An arginine stands out along the helical face that makes up this binding site, with a glutamate one turn away and a run of hydrophobic side chains beyond. The target is a TolC family protein from an Acidobacteriota bacterium, possibly just one domain of it. The binder is a 71-residue minibinder with two helices joined by a loop.

Target: MGGTLTIPIFQGGRTHANVLQAEAALRQSKARLEDLRGQIDNDVRTALLDLNAAADQVEVARSSIDLAEQTLTQAQDRFAAGVSDNLEVVQAQESVASAHESYISSLYAHNLAKVELARALGNAEQGVKQYLKGK

Starting binder: MSDDEDEEILREARELLEILREIHDELGIEIAPSPDDEDTAATFEAARERLEVLIALVEELIEEIEERRSR

Structure prediction before any mutation:
Amino acid sequence: MGGTLTIPIFQGGRTHANVLQAEAALRQSKARLEDLRGQIDNDVRTALLDLNAAADQVEVARSSIDLAEQTLTQAQDRFAAGVSDNLEVVQAQESVASAHESYISSLYAHNLAKVELARALGNAEQGVKQYLKGK
Amino acid sequence: MSDDEDEEILREARELLEILREIHDELGIEIAPSPDDEDTAATFEAARERLEVLIALVEELIEEIEERRSR
Repeated sequence: MGGTLTIPIFQGGRTHANVLQAEAALRQSKARLEDLRGQIDNDVRTALLDLNAAADQVEVARSSIDLAEQTLTQAQDRFAAGVSDNLEVVQAQESVASAHESYISSLYAHNLAKVELARALGNAEQGVKQYLKGK
Repeated sequence: MSDDEDEEILREARELLEILREIHDELGIEIAPSPDDEDTAATFEAARERLEVLIALVEELIEEIEERRSR
């Protein structure tokens, strides 16, 4: 009885490997969706809160201009009345200039926060669309 | 096995939908710009509209997964 090829009956091994591969693909799909949910929750909420905070900072900077201008008017009145020297006026003028610089910076930060919100929402839309396309 | 896995994906998609609805509902109530700030108000309105698109996309995903399970 010469050697003969023994054909194994382990066709279940190939079926088992297919099941394991399908299970791995589904776990990857679930993990991608979990990551997308976490990214959207974090990035969109943060961008919204940051935009609102930047808008508040613009209002604070605007109010600081108004206060600095009132202080300058008071300094000018005291100088004209002879109860203070010109140094007070010069310092108030410098404060007005500084307040305007802070206001311009706050406008830039506010515009940047708007861009970042648009990017967070765009990333969320792209992520969901890619998940729909690749499922 | 695939019933359990599809159920897990549906749970995650529904959690994503819940988060998007929470953010959408909070916008304009908890996170509201000053009425005088037209730029910020317009930006929040645009964000609200984009959240509605996102919500619709996730609802579509849920429907496709549910149809797949019933076949």

The structures and all effects on binding come from a prediction model, with nothing measured. The binder's first helix crosses that arginine, target R37, while its second lies along target L121 and V128. Each mutant is made from the best design so far and compared with it. Edited residues are always the binder's, and the residues they touch are the target's.

## Mutant 1

The edits are E8→R, E12→I and L16→F. Originally, E8 rests on target K30, E12 touches L33 and E34 and salt-bridges R37, and L16 lies against R37. This mutant's predicted binding is far weaker than that of the best design so far. The model cannot place it reliably, so there are no new contacts to read. Charge repulsion at K30 or crowding by the phenylalanine could contribute.

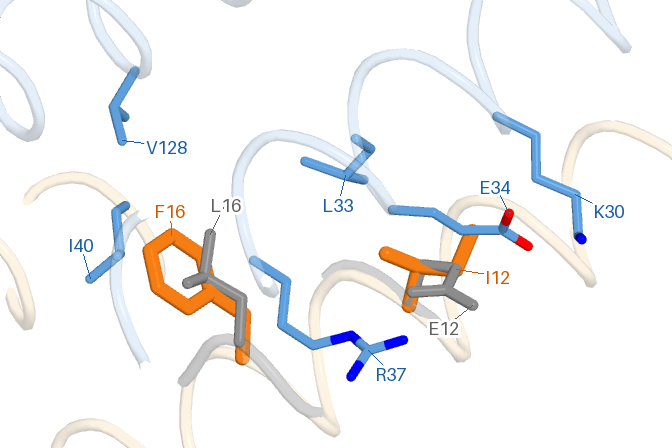
E12→I and L16→F are laid onto the earlier pose near target L33, E34, R37 and I40, with old side chains gray, new ones orange and target residues blue. In every panel, a dashed line is a polar contact in that particular model; a bond that most other predictions lack is treated as absent in the text.

## Mutant 2

Next come D37→V, A47→L and L57→Y. Binder D37 grazes target A55 and H110, A47 grazes L48, L117 and L121, and L57 sits on V128, K129 and L132. Following these edits, the target is expected to be bound much less well. The valine reaches H110 and the leucine meets L117, A118 and L121, but the tyrosine trades V128 for E125, and binder I31 loses its contacts. The extra bulk may shift how the helix sits.

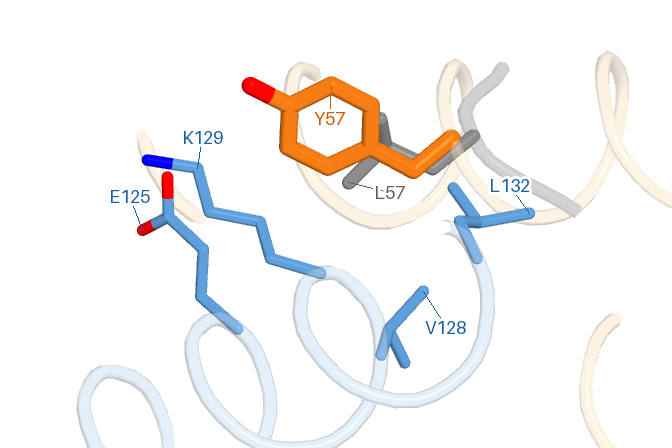
L57→Y is shown with target E125, V128, K129 and L132.

## Mutant 3

A13→Q changes a residue that only brushes target L33, and E15→K changes a salt-bridge partner of R37. According to the model, the pair sharply decreases binding. The glutamine adds no real contact, and the lysine hardly reaches R37. Replacing an attractive charge with a repulsive one is the likeliest cause, though it isn't tested alone.

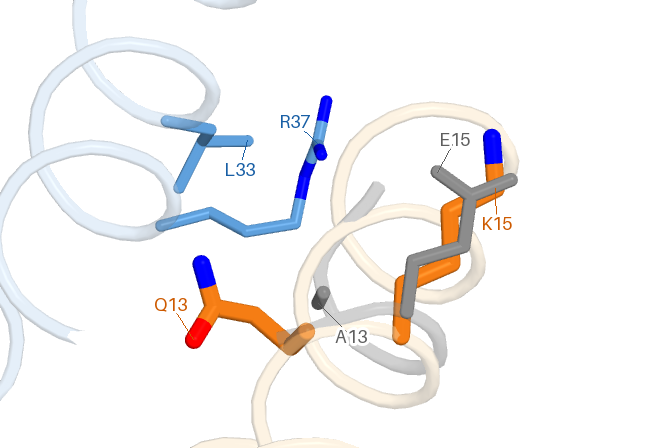
E15→K and A13→Q appear beside target L33 and R37.

## Mutant 4

This one combines E12→Y, I31→V and L51→D. Binder E12 bridges to target R37, I31 covers L48, L49 and N52, and binder L51 rests on L121. The set is a large predicted loss for binding. The tyrosine keeps L33 and E34 but not R37, the valine has no stable contact, and the aspartate scarcely meets L121. A charge facing that leucine is probably costly.

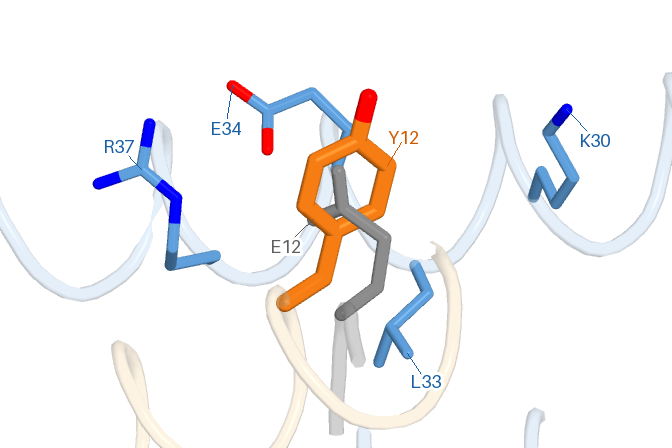
E12→Y is drawn among target K30, L33, E34 and R37.

## Mutant 5

Here we have I19→V, D37→S and L54→M. I19 lies on target R37 and D41, binder D37 is at the margin, and L54 contacts A124, E125 and V128. Computed binding is on par with the best design so far, which stays in place. Valine and methionine keep the old partners, while the serine holds none. Binder I31 loses its contacts and binder E30 gains a hydrogen bond to N52, suggesting that the loop has some freedom.

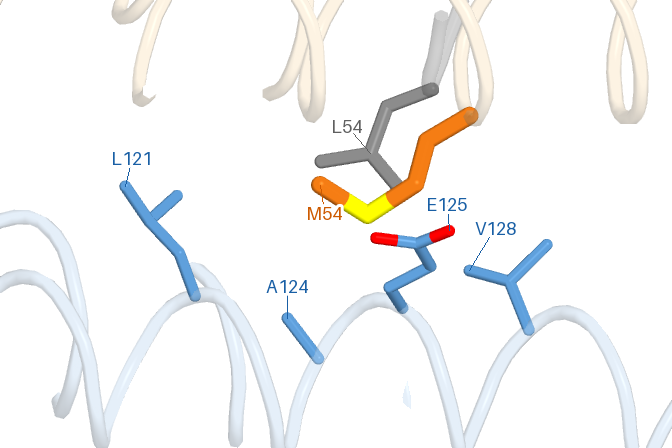
L54→M is shown against target L121, A124, E125 and V128.

## Mutant 6

E12→K reverses the charge next to target E34 and R37, and R68→L alters a residue with no lasting target contact. The model expects much poorer binding afterward. The lysine salt-bridges E34, but its links to L33 and R37 are gone, and the leucine still makes no steady contact. Binder E15 also ends up near the like-charged E34. The new ion pair apparently fails to make up for these changes.

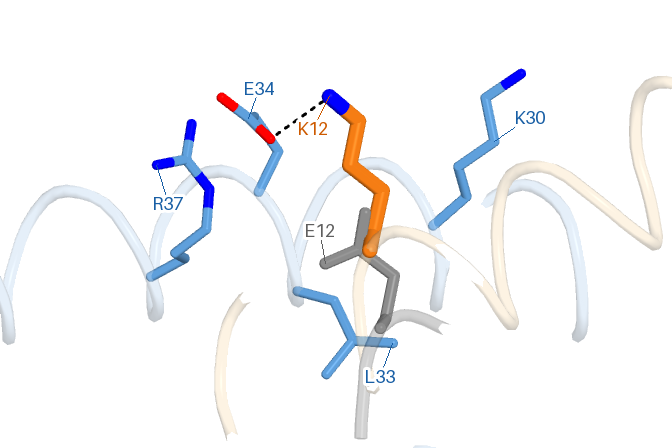
E12→K sits among target K30, L33, E34 and R37.

## Mutant 7

A13→N is paired with L27→H. The alanine skims target L33, and the leucine packs against L48. In the prediction, these edits greatly reduce binding, and no dependable pose emerges. Histidine may be too polar for L48, and asparagine is a poorer helix former than alanine, so either could be responsible.

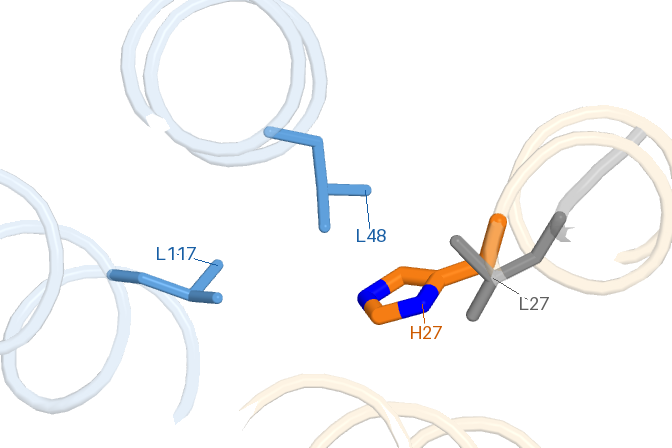
L27→H is shown with target L48 and L117.

## Mutant 8

The edits are E15→R, at a salt bridge to target R37, and D37→M, at the loop position near A55 and H110. Together they are a heavy loss for modelled binding. The methionine finds target A55 and V58, but the new arginine lies against R37, positive beside positive. As in mutant 3, the charge reversal is a plausible culprit.

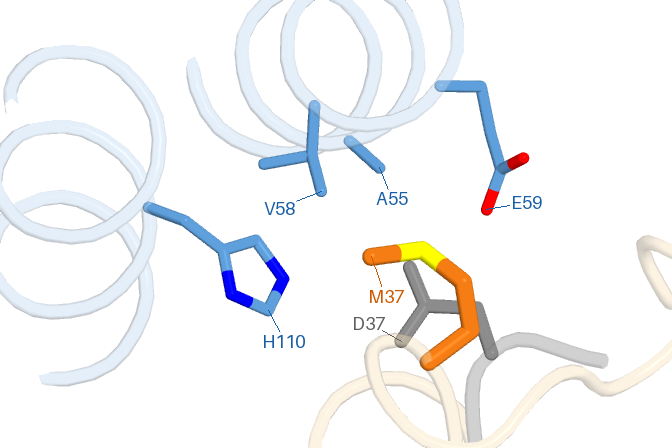
D37→M appears with target A55, V58, E59 and H110.

## Mutant 9

Now take D39→L, F44→H and L57→F. D39 lightly touches target H110 and K114, F44 covers L48, L51 and N52, and L57 meets V128, K129 and L132. Predicted binding falls far below that of the best design so far. The new phenylalanine keeps L57's partners and the leucine only grazes K114, while the histidine gives up most of F44's packing. Losing that hydrophobic cover probably matters.

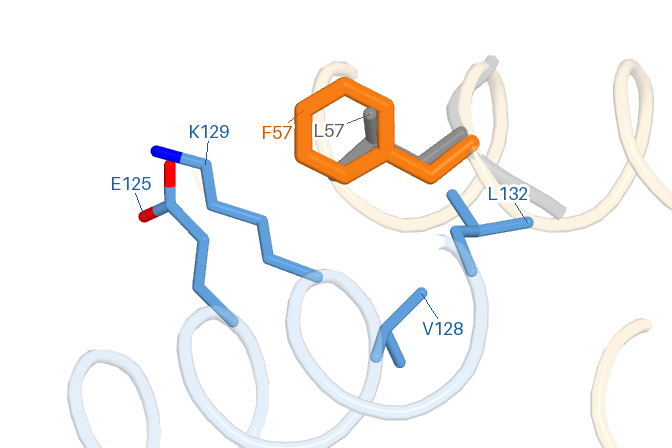
L57→F is drawn with target E125, V128, K129 and L132.

## Mutant 10

E22→D shortens the acid paired with target R45, and I31→M replaces the loop residue on L48, L49 and N52. The target is predicted to be bound about as well as before, so neither edit is kept. The aspartate barely reaches R45, the methionine retains L48 and L49, and binder D39 settles against K114. This particular salt bridge looks dispensable.

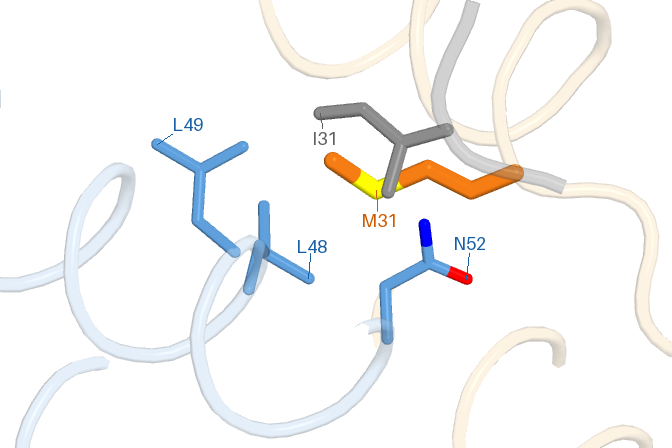
I31→M is shown beside target L48, L49 and N52.

## Mutant 11

This mutant carries I19→M, F44→K and R50→I. I19 touches target R37 and D41, F44 covers L48, L51 and N52, and R50 rests on L121 while salt-bridging E125. According to the model, binding drops steeply. The methionine moves from R37 toward I40. The lysine hydrogen-bonds to N52 but leaves L48, and the isoleucine keeps L121 without the bridge. Lost aromatic packing and lost charge pairing may both count.

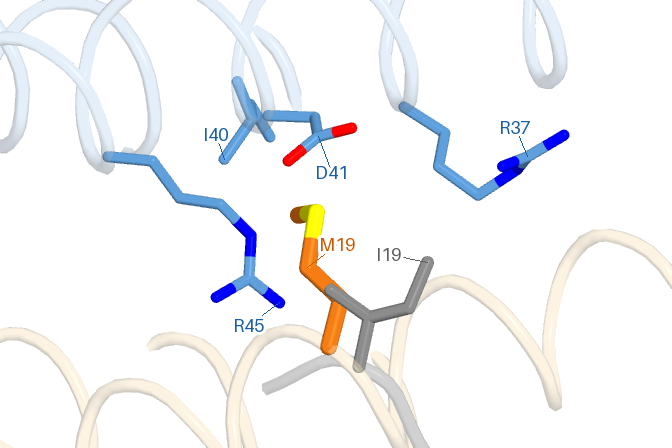
I19→M lies among target R37, I40, D41 and R45.

## Mutant 12

E8→Q, E12→W and A13→Y all fall in the first helix, where the old residues face target K30, the L33/E34/R37 cluster and L33, respectively. The combination is a major predicted loss, and the model finds no trustworthy arrangement. Neighboring large rings may be more than this stretch can hold.

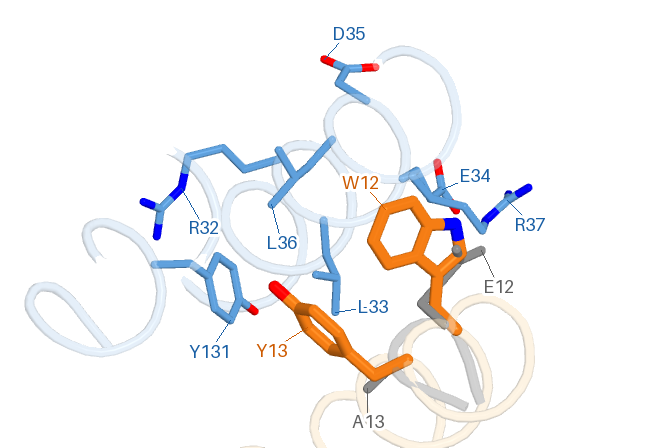
E12→W and A13→Y are laid onto the earlier pose near target L33, E34, L36, R37 and Y131.

## Mutant 13

The edits are E5→R, I23→E and A32→I. E5 leans on target L26, I23 on V44, and A32 just brushes N52. Computed binding is much weaker than for the best design so far, and the pose is too uncertain to read. My main suspect is the new glutamate, which would face hydrophobic V44 with acidic D41 nearby.

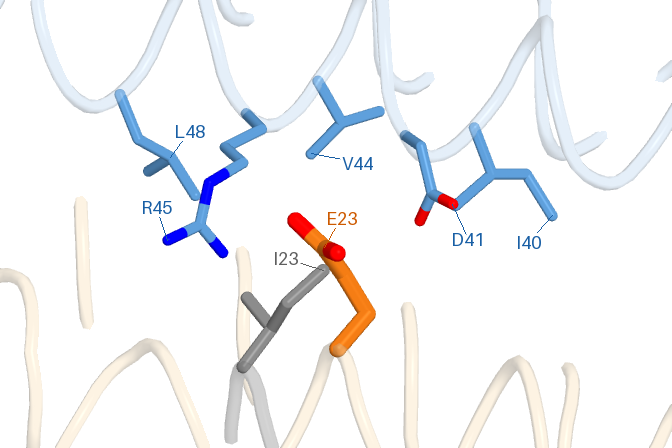
I23→E is shown with target I40, D41, V44, R45 and L48.

## Mutant 14

Here E22→K joins P33→L and D37→S. E22 pairs with target R45, while the loop residues graze N52 (P33) and A55 and H110 (D37). Following these edits, the target is expected to be bound worse. The lysine hardly touches R45, neither new loop residue holds a contact, and binder D36 approaches the like-charged target E59. Since D37→S was tolerated in mutant 5, the charge reversal or the lost proline seems more likely to blame.

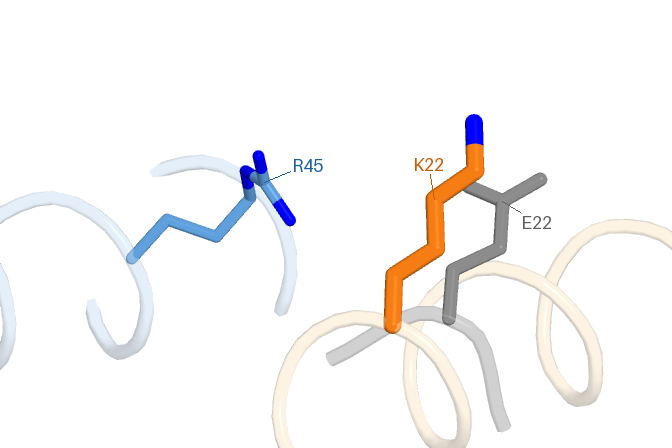
E22→K is drawn next to target R45.

## Mutant 15

D39→Y changes a residue on the fringe of target H110 and K114, and L57→I changes the one on V128, K129 and L132. The model has this pair strongly decreasing binding, with no reliable pose. Isoleucine branches closer to the backbone and might fit poorly here, but there are no contacts to separate its effect from the tyrosine's.

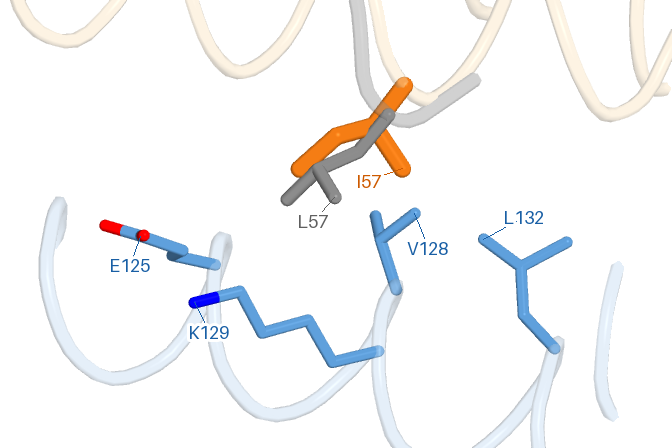
L57→I appears with target E125, V128, K129 and L132.

## Mutant 16

The edits are M1→S and L54→I. M1 rests on target E23, and L54 on A124, E125 and V128. This is a predicted gain for binding, and both edits carry forward into a new best design so far. The serine has no stable contact, while the isoleucine exchanges V128 for L121. Its branched shape may seat the second helix better, although the change at the N-terminus could also contribute.

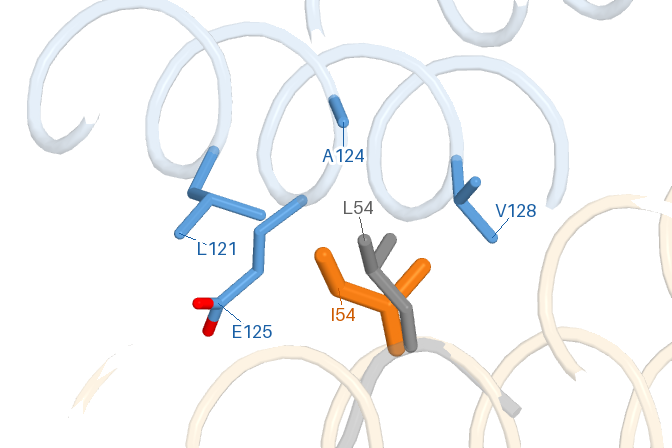
L54→I is shown against target L121, A124, E125 and V128.

## Mutant 17

On that background, E22→D is combined with A32→Q. E22 salt-bridges target R45, and A32 skims N52. Modelled binding is level with the best design so far, and the edits are dropped. Both new side chains make only glancing contact with those partners. As in mutant 10, a shorter acid seems to cost little.

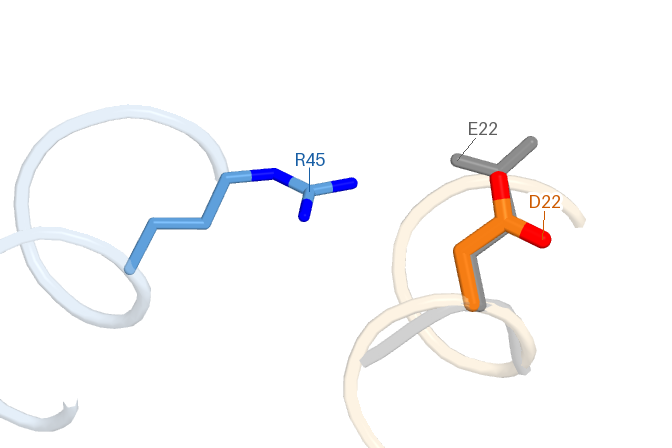
E22→D sits beside target R45.

## Mutant 18

L16→K replaces the leucine on target R37, and D39→E lengthens an acid that now salt-bridges K114. The target is predicted to be bound far worse, and the binder has no convincing placement. Lysine would put a positive charge against R37 where a hydrophobic side chain had been, which seems more disruptive than swapping one acid for another.

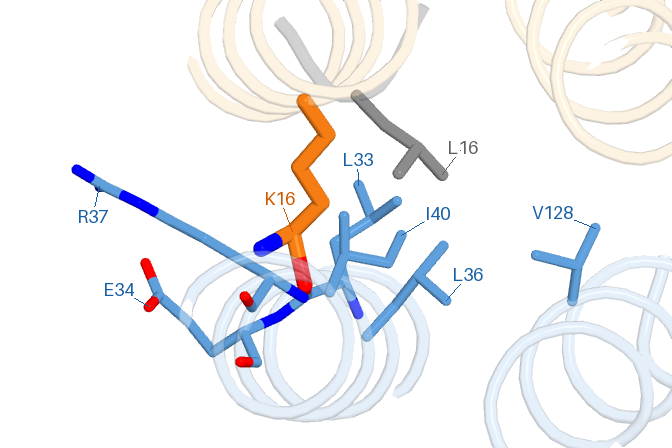
L16→K is drawn among target L33, E34, L36, R37, I40 and V128.

## Mutant 19

The edits are E12→V, I23→F and L61→I. E12 touches target L33 and E34 and bridges to R37, I23 meets V44 and R45, and L61 contacts L33, Y131, L132 and K135. According to the model, they increase binding, and all are kept.

The valine packs against L33, E34 and R37, giving up the salt bridge but removing an acid from beside E34. The phenylalanine spreads across D41, V44, R45 and L48, and the isoleucine retains Y131 and L132. Elsewhere, binder E5 gains a salt bridge to R27 and binder T40 hydrogen-bonds to K114, while binder E26 and D39 lose their bridges. Broader packing and less repulsion could explain the gain, but no edit is isolated.

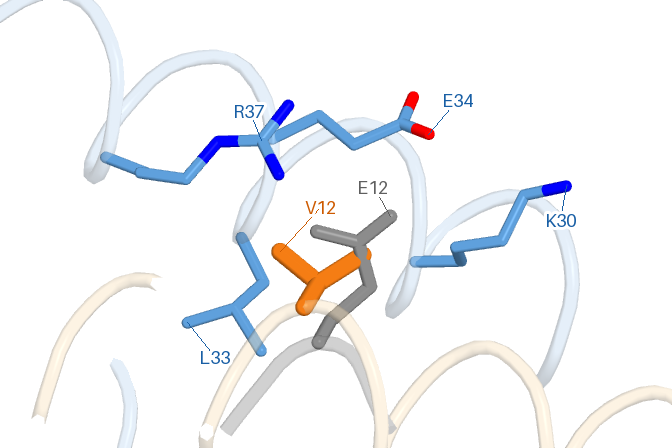
E12→V is shown with target K30, L33, E34 and R37.

## What this target wants

The best design overall is mutant 19, which carries M1→S, E12→V, I23→F, L54→I and L61→I. It is predicted to bind better than the start, with a confidently modelled interface.

Final binder: SSDDEDEEILRVARELLEILREFHDELGIEIAPSPDDEDTAATFEAARERLEVIIALVEEIIEEIEERRSR

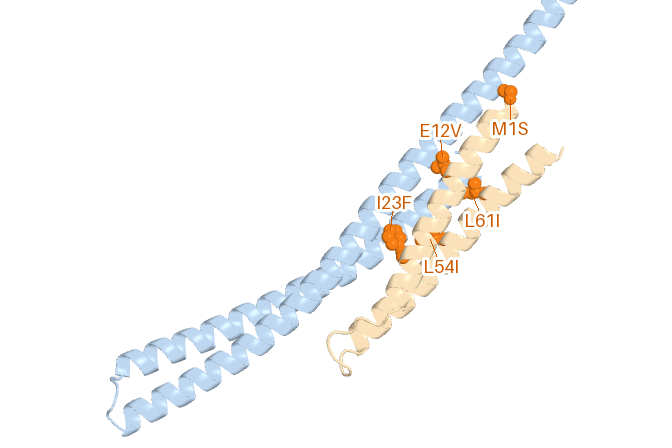
The whole final complex shows the target in pale blue and the binder in pale orange, with side chains that differ from the start as orange spheres.

The predictions favor a hydrophobic strip flanked by complementary charges, though every mutant combines edits, so preferences at single positions are inferences. On the binder's first helix, V12, L16 and I19 pack around target R37, F23 covers V44 and its neighbors, and L27 meets L48. Position 12 does best with valine, but hydrophobicity alone is no guarantee, since mutants with isoleucine, tyrosine or tryptophan there fare badly.

On the second helix, the predictions favor aromatic F44 against target L51, and aliphatic L51, I54, L57, V58 and I61 along the target surface from L121 to L132. Among the charges, binder E15 pairs with target R37 and looks the most worth keeping. Binder E5, E8, E22 and R50 pair with R27, K30, R45 and E125, with aspartate tolerated at 22. The loop's contacts appear more negotiable.

The models argue against positive charges facing target R37 or R45, and against polar or charged replacements at binder positions 16, 23, 27, 44 and 51. Every mutant that enlarges A13 or replaces D39 or L57 also has much weaker predicted binding, so those are best left as they are.